Binding this site means covering greasy side chains without stranding the charges between them. The target is a DNA-binding helix-turn-helix protein from metagenomes. One of its helices sets leucines and a phenylalanine beside glutamates, a histidine and a serine, with another helix and a loop nearby. The binder is a nanobody, numbered sequentially along its chain rather than by an antibody scheme.

Target: MTDEVKITRQRGGNHHPLSVRLFILEHLESVGEDYIASMHRAFKDALDRVALEKGRRRRYHKPRYHSFEVKVNMLAREGLVEFTGREEESDRHQFDNWPVKPLRRYYRLK

Starting nanobody: QVQLQESGGGLVQAGGSLRLSCAASGNTFNILSMGWYRQAPGKEREFVAAIYYNGNTRYADSVKGRFTISRDNAKNTVYLQMNSLKPEDTAVYYCASLFGRYWGQGTQVTVSS

Predicted starting complex, target first:
């Protein structure tokens, strides 16, 4: 329902041309391992670079974190990426009074 | 569809230089990272160099220090500068999208001793 409907309605819009799946694979190939929030930031930066290089006046619509996270989890279920076993506490608190820092879970190409 | 077109191959003396170009046209949406591969007669195709979407580069050990990959994202073109060429570099050179989805037709590089 969602992806097929959006594809048929994306003609002429500001939806991005990059494959999220292909990006995750190429990104992990280039850096070795990374955690989901970092890959999400890199994808959004890549979209901005592509828009600039194509001379577009408008930025592409960017996926939200959860939508991006779903793609990483799908690749893991398919056996194309895997959790490395490495976890780190986040360097920052997104919410200053939060009692536990979020964990960064690292993935790599399998 | 994406089309990749190599140019810049030819005959060169050992120690010389060539610059290969790979222009991408058509729907380039899936070309985030690019690479060069080569195949000498009777040998398997081998990796030469890659440039990733983020600017990181990677080289086969046999060409490190002699070859340089670069790209002009505005022109959808990737270059391979080949210096200090050796007869062992003789091969058909192919540009390709990373993971091999799209390939160029190849350009012959011949290095004479």
């Amino acid at each position: 329902m969602t992806d097929e409907v959006k594809i048929t309605r994306q003609r002429g819009g500001n939806h991005h041309p990059l494959s999220v799946r292909l990006f995750i694979l190429e990104h992990l190939e280039s850096v070795g391992e990374d955690y989901i929030a970092s890959m999400h930031r890199a994808f959004k930066d890549a979209l901005d670079r592509v828009a600039l290089e194509k001379g577009r006046r408008r930025r592409y619509h960017k996926p939200r974190y959860h939508s991006f996270e779903v793609k990483v989890n799908m690749l893991a279920r398919e056996g194309l990426v895997e959790f490395t076993g490495r976890e780190e506490e986040s360097d920052r608190h997104q919410f200053d009074n939060w009692p536990v820092k979020p964990l960064r879970r690292y993935y790599r190409l399998k | 569809q994406v089309q990749l077109q190599e140019s810049g191959g030819g005959l060169v003396q050992a120690g010389g230089s060539l610059r290969l170009s790979c222009a991408a046209s058509g729907n380039t949406f899936n070309i985030l990272s690019m690479g060069w591969y080569r195949q000498a007669p009777g040998k398997e195709r081998e990796f030469v160099a890659a440039i990733y979407y983020n600017g990181n580069t990677r080289y086969a050990d046999s060409v490190k220090g002699r070859f340089t990959i670069s790209r002009d994202n505005a022109k959808n073109t990737v270059y391979l500068q080949m210096n200090s060429l050796k007869p062992e570099d003789t091969a058909v050179y192919y540009c390709a999208s990373l993971f091999g989805r799209y390939w160029g037709q190849g350009t012959q590089v011949t290095v004479s001793s």

Every complex here is a computed model, and every outcome is a prediction rather than a measurement.

At the start, binder S33 in CDR1 hydrogen-bonds to target E26. In CDR2, Y52 rests on target E29 and S30, Y53 lies against target F23, H27 and A46, and N54 and N56 hydrogen-bond to target S30. Binder F99 in CDR3 covers target L22, L25 and E26, while framework N73 reaches target E53. Each variant makes one change to the incumbent, the best design so far, and is compared with it.

## Variant 1: Y52F

With Y52F in CDR2, the modelled interaction is essentially unchanged. Phenylalanine lies against target E29 and S30 just as tyrosine does, and binder N56 picks up a further hydrogen bond to target S30. The hydroxyl appears dispensable in this setting. The starting design remains the incumbent.

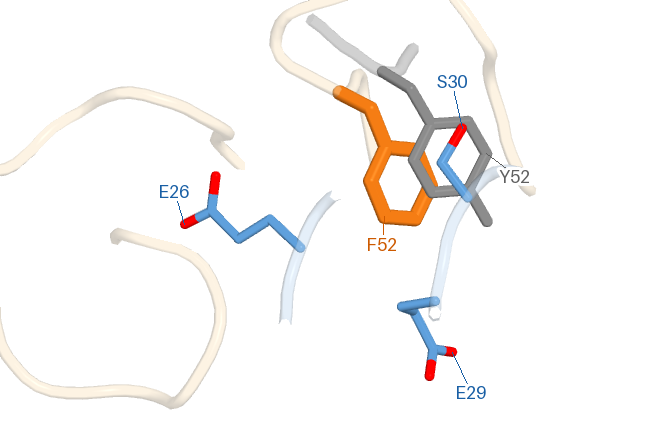
Y52F beside target E26, E29 and S30, with the old side chain in gray, the new one in orange and the target's residues in blue. Throughout, dashed lines are the polar contacts of just the one model drawn; the text goes by what most predictions agree on, which may be fewer bonds.

## Variant 2: Y52W

Y52W makes the modelled interaction weaker. Tyrosine sits against target E29 and S30, but the tryptophan variant cannot be placed with confidence. Its fused rings may be too broad for this stretch of helix, and Y52 stays.

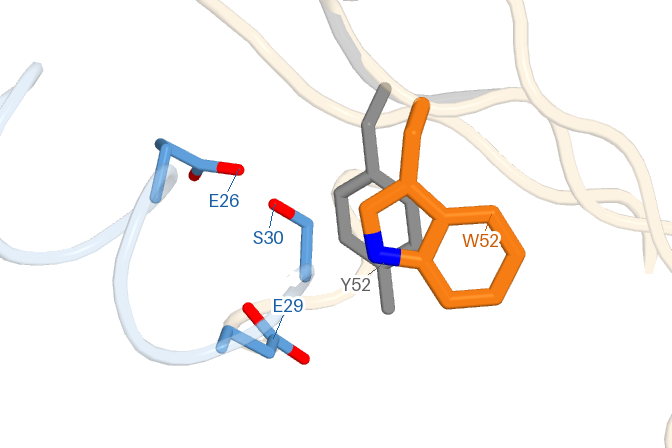
Y52W with target E26, E29 and S30.

## Variant 3: Y53W

The modelled interaction gets much weaker with Y53W, also in CDR2. Tyrosine touches target F23, H27 and A46 and hydrogen-bonds to H27, whereas tryptophan yields no dependable binding geometry. It has no hydroxyl and a different outline, so it probably cannot reproduce that fit between the helices. The change is dropped.

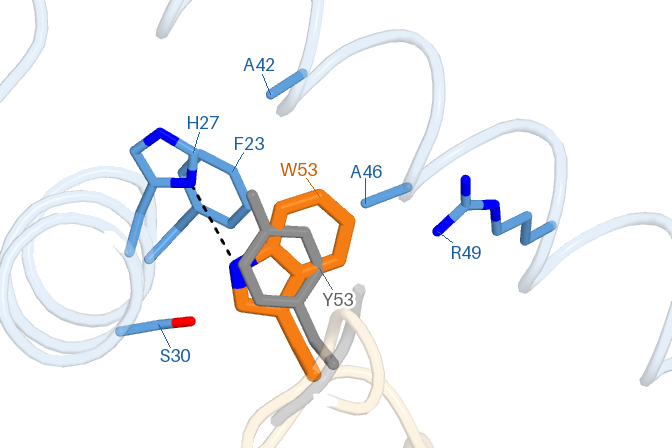
Y53W among target F23, H27, A46 and their neighbours.

## Variant 4: L32V

Shortening a CDR1 side chain with L32V leaves the modelled interaction weaker. Leucine only grazes target L22 and E26, yet with valine the model no longer settles on an arrangement. Such light contact does not readily explain the loss, though valine's branch near the backbone might alter the loop. L32 is retained.

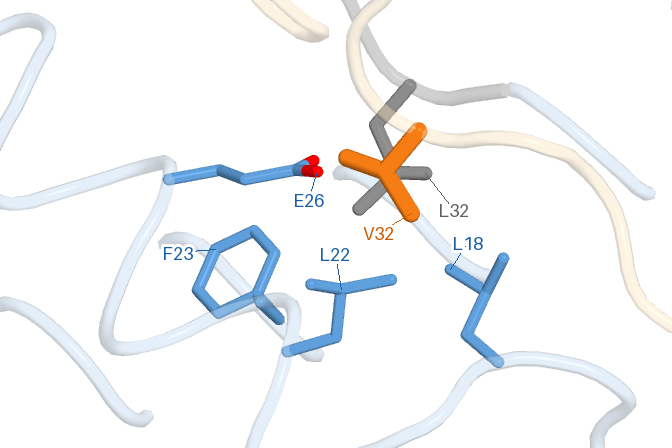
L32V near target L18, L22, F23 and E26.

## Variant 5: Y52A

Y52A gives a far weaker modelled interaction. Alanine removes the ring that covers target E29 and S30, and the placement of the complex becomes uncertain. Alongside the tolerated phenylalanine, this suggests that the ring supplies surface a methyl group cannot replace. The incumbent stands.

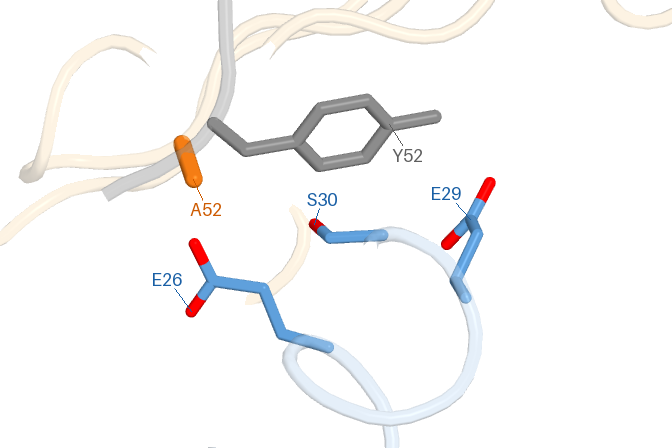
Y52A opposite target E26, E29 and S30.

## Variant 6: L98N

With L98N in CDR3, the modelled interaction gets stronger. Leucine makes only glancing contact with target E29, while asparagine settles against target L22. Elsewhere, binder F29 comes to rest on target K54, and binder S33 loses its backbone hydrogen bond to target E26. Asparagine shows no hydrogen bond to the target, so the gain may reflect a reseating of the loops. This variant becomes the incumbent.

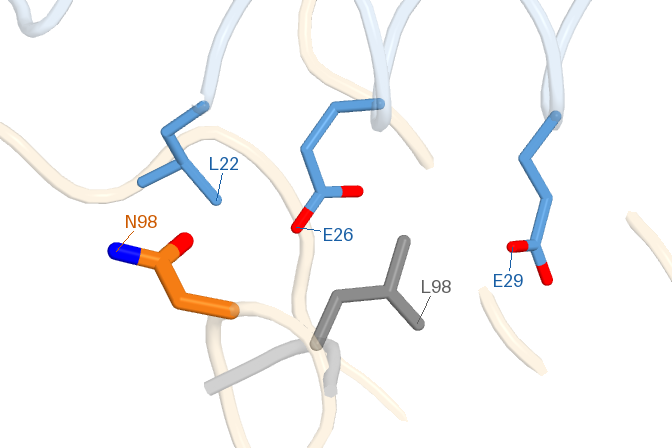
L98N with target L22, E26 and E29.

## Variant 7: N30R

N30R in CDR1 makes the modelled interaction much weaker. Asparagine hydrogen-bonds to the backbone of target P17, and with arginine there is no trustworthy model of the complex. In this incumbent, the short amide may be helping to tether CDR1 to the target's loop. N30 is kept.

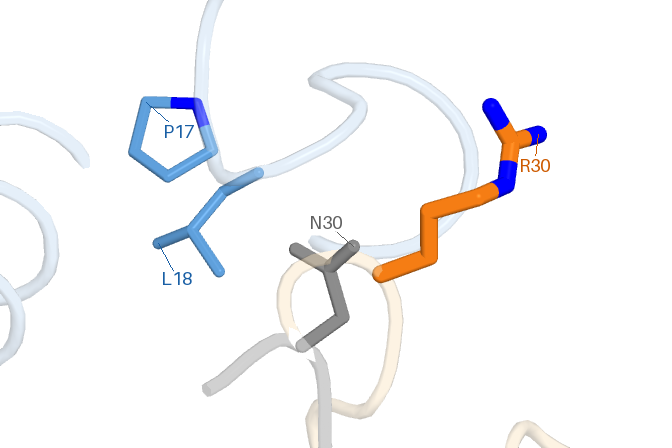
N30R beside target P17 and L18.

## Variant 8: S33L

The modelled interaction weakens sharply with S33L in CDR1. Serine hydrogen-bonds to target E26, while the leucine variant has no well-defined position on the target. Leucine's side chain cannot donate a hydrogen bond, and it would probably crowd the carboxylate with hydrocarbon. The incumbent keeps serine.

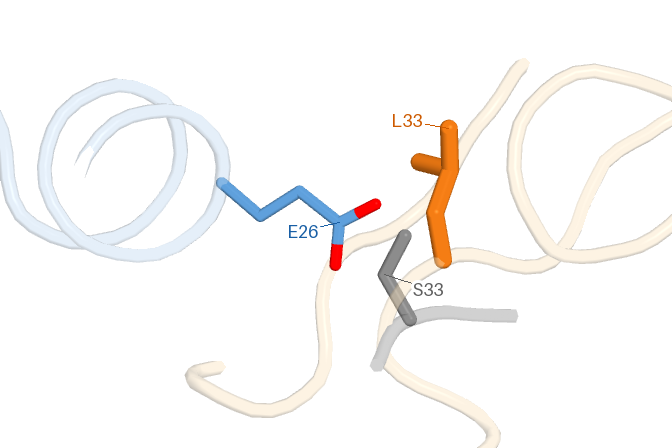
S33L facing target E26.

## Variant 9: Y52T

Y52T leaves the modelled interaction far weaker. In this incumbent, tyrosine hydrogen-bonds to target E29 as well as lying over E29 and S30. With threonine, the binder cannot be reliably positioned. A hydroxyl on so short a side chain seems no substitute for the ring's reach and flat face, and Y52 stays.

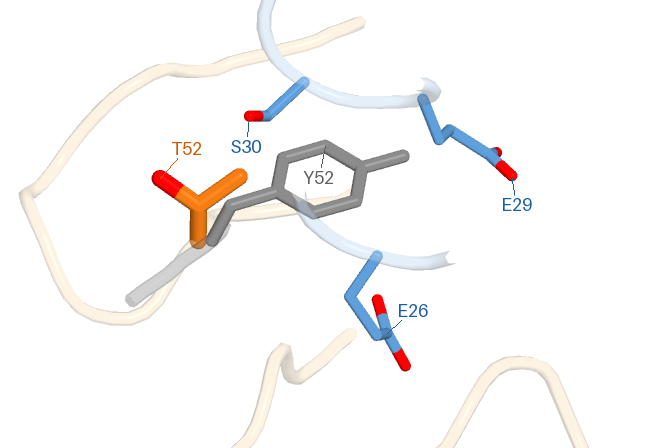
Y52T laid onto the earlier design's pose, with target E26, E29 and S30.

## Variant 10: F99L

F99L in CDR3 makes the modelled interaction stronger. Phenylalanine touches target L22, L25, E26 and E29. Leucine keeps to L25 and E26 and preserves the backbone hydrogen bond to E26. The improvement comes with a narrower footprint, so the contacts alone do not explain it; a smaller, more pliable hydrophobe may simply sit more comfortably. F99L joins L98N in the incumbent.

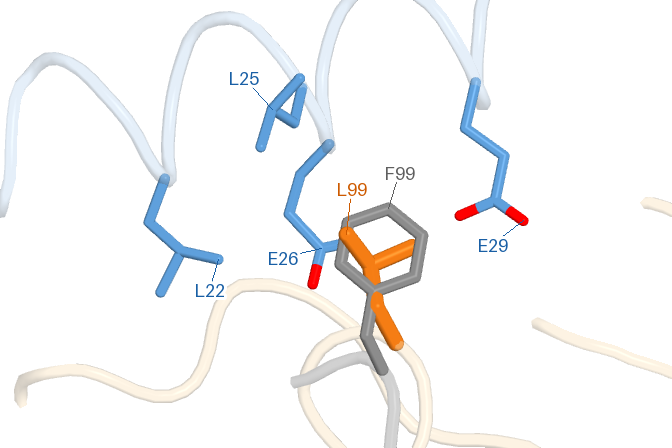
F99L against target L22, L25, E26 and E29.

## Variant 11: R58S

With R58S in CDR2, the modelled interaction gets weaker. Arginine forms a salt bridge with target E29, whereas serine makes no lasting contact with the target. Binder Y53 also slips away from target A46. The long, positive side chain likely both complements the glutamate and steadies CDR2. R58 remains.

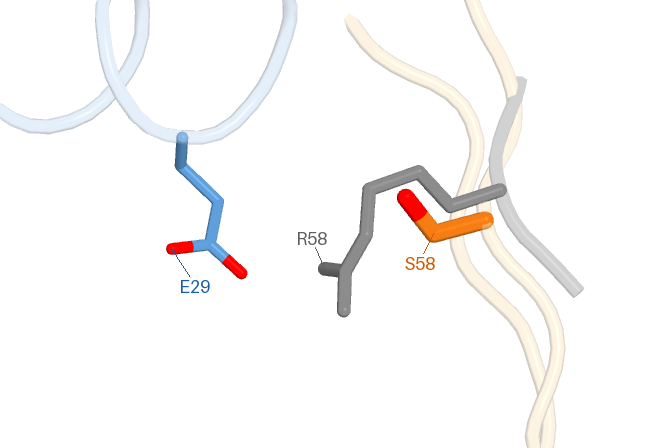
R58S across from target E29.

## Variant 12: L99Y

A much weaker modelled interaction follows L99Y. Leucine rests on target L25 and E26, with a backbone hydrogen bond to E26, but tyrosine leaves the binding geometry unresolved. Since phenylalanine is accommodated here, though less well than leucine, the added hydroxyl may bring unwelcome length and polarity to the target's leucine patch. L99 is retained.

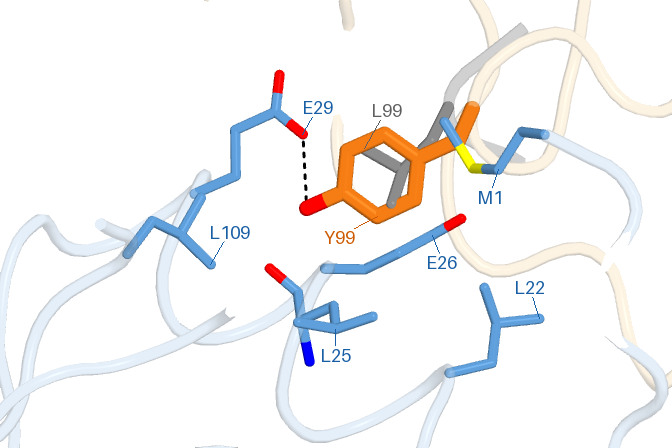
L99Y near target L22, L25, E26 and E29.

## Variant 13: Y53F

Y53F makes the modelled interaction far weaker. The hydrogen bond to target H27 disappears, and the ring leaves F23 and H27 to lie against A46, R49 and V50, with a backbone hydrogen bond to target R49. Binder F29 gains contact with target P17, and binder S33 regains its backbone bond to target E26, but these do not compensate. The hydroxyl appears to hold the ring in its favored place, and Y53 stays.

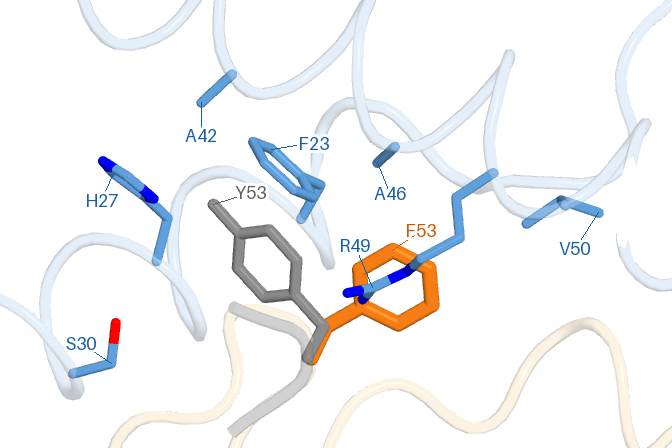
Y53F with target F23, H27, A46, R49 and V50.

## Variant 14: S33K

The modelled interaction is weaker with S33K. In place of serine's hydrogen bond to target E26, lysine lies along E26, bonds to it through the backbone and forms a salt bridge with target E29. Binder R58 loses its own salt bridge to that glutamate and hydrogen-bonds to its backbone instead. Binder L32 loses touch with target E26, while binder F29 and N30 gain contacts with target P17. The new charge pair seems merely to displace an existing one while disturbing the fit. The change is dropped.

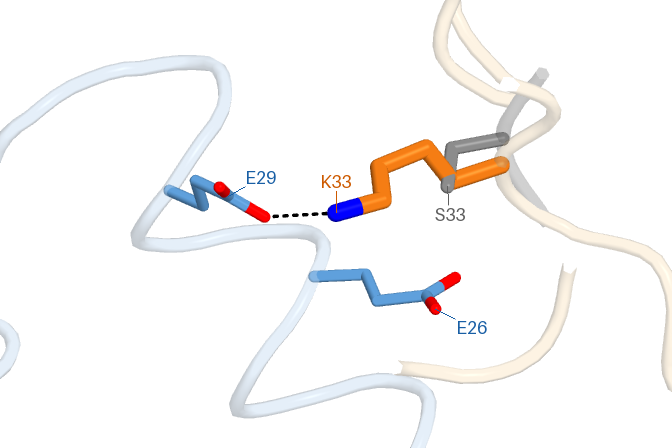
S33K beside target E26 and E29.

## Variant 15: F29S

With F29S in CDR1, the modelled interaction grows stronger. Both phenylalanine and serine sit against target K54, so the contacts offer no clear reason. A small polar residue may suit this charged edge better than a large hydrophobic ring. The incumbent now carries F29S, L98N and F99L.

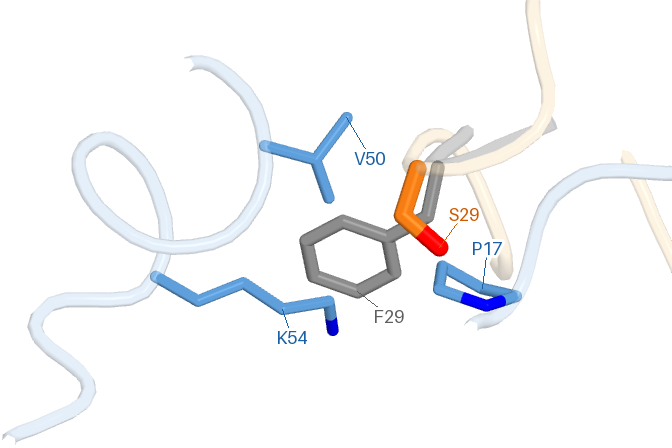
F29S near target P17, V50 and K54.

## Variant 16: N30R

Made on the new incumbent, N30R leaves the modelled interaction about the same. Asparagine now rests against target L18, without its earlier hydrogen bond to P17, and arginine only brushes both residues. With that bond already absent, there may be less to lose than in variant 7. The cost of a change can depend on its surroundings. N30 stays.

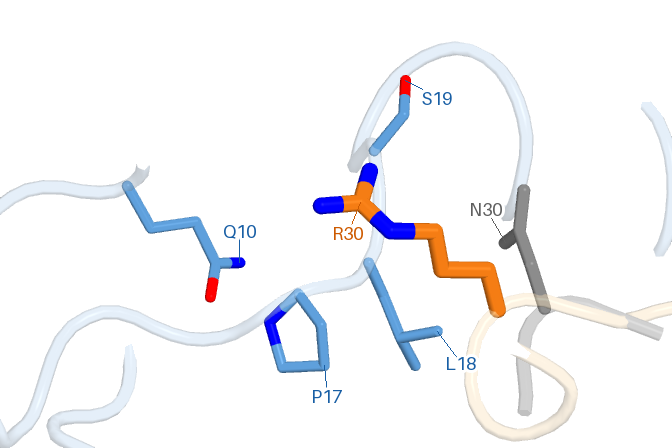
N30R by target Q10, P17, L18 and S19.

## Variant 17: N56T

N56T in CDR2 gives a weaker modelled interaction. Asparagine touches target S30 and hydrogen-bonds to its backbone, while threonine keeps the touch but loses the bond. Its hydroxyl probably falls short of where the amide reaches. The incumbent is unchanged.

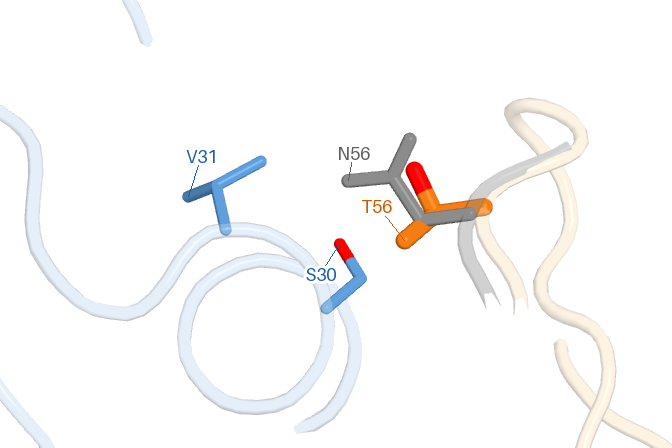
N56T next to target S30 and V31.

## Variant 18: S33D

The modelled interaction gets much weaker with S33D. Serine's hydrogen bond to target E26 gives way to a complex that cannot be modelled with confidence. Aspartate would set one negative charge against another, so repulsion is a likely cause. S33 is kept.

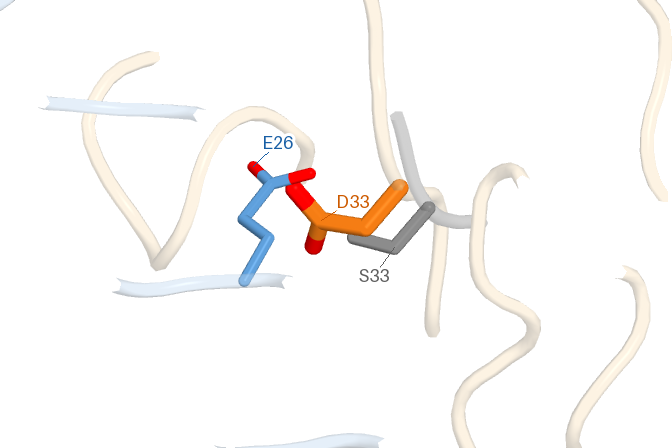
S33D facing target E26.

## What this target wants

The best design overall comes from variant 15 and carries F29S, L98N and F99L. Its modelled interaction is far stronger than that of the starting nanobody, and its interface is predicted with confidence.

Final nanobody: QVQLQESGGGLVQAGGSLRLSCAASGNTSNILSMGWYRQAPGKEREFVAAIYYNGNTRYADSVKGRFTISRDNAKNTVYLQMNSLKPEDTAVYYCASNLGRYWGQGTQVTVSS

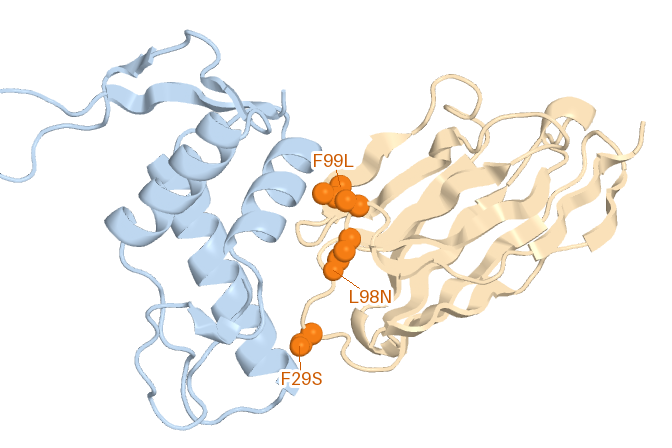
The whole final complex, with the target in pale blue, the binder in pale orange and the side chains that differ from the start as orange spheres.

The predictions favor specific partners for the polar side chains along the target's helix. Target E26 is best served by a small, neutral hydrogen-bond donor, binder S33. Target E29 takes a salt bridge from binder R58 and, with target S30, lies under a single aromatic ring at binder position 52, where tyrosine and phenylalanine fare alike. Binder position 53 needs tyrosine to rest on target F23 and A46 while hydrogen-bonding to H27. Binder N56 reaches the backbone of target S30, which also bonds to the untested binder N54.

On the hydrophobic side, the models prefer leucines. In the final complex, binder L32 covers target L18, L22, F23 and E26, and binder L99 covers target L22, L25 and E26. Smaller polar residues are favored over the original hydrophobes at binder positions 29 and 98.

The predictions argue against tryptophan at binder position 52 or 53, a small residue at 52, loss of the hydroxyl at 53, tyrosine at 99, and bulk or charge at 33. They also disfavor shortening binder L32, N56 or R58. Arginine at binder position 30 is at best neutral.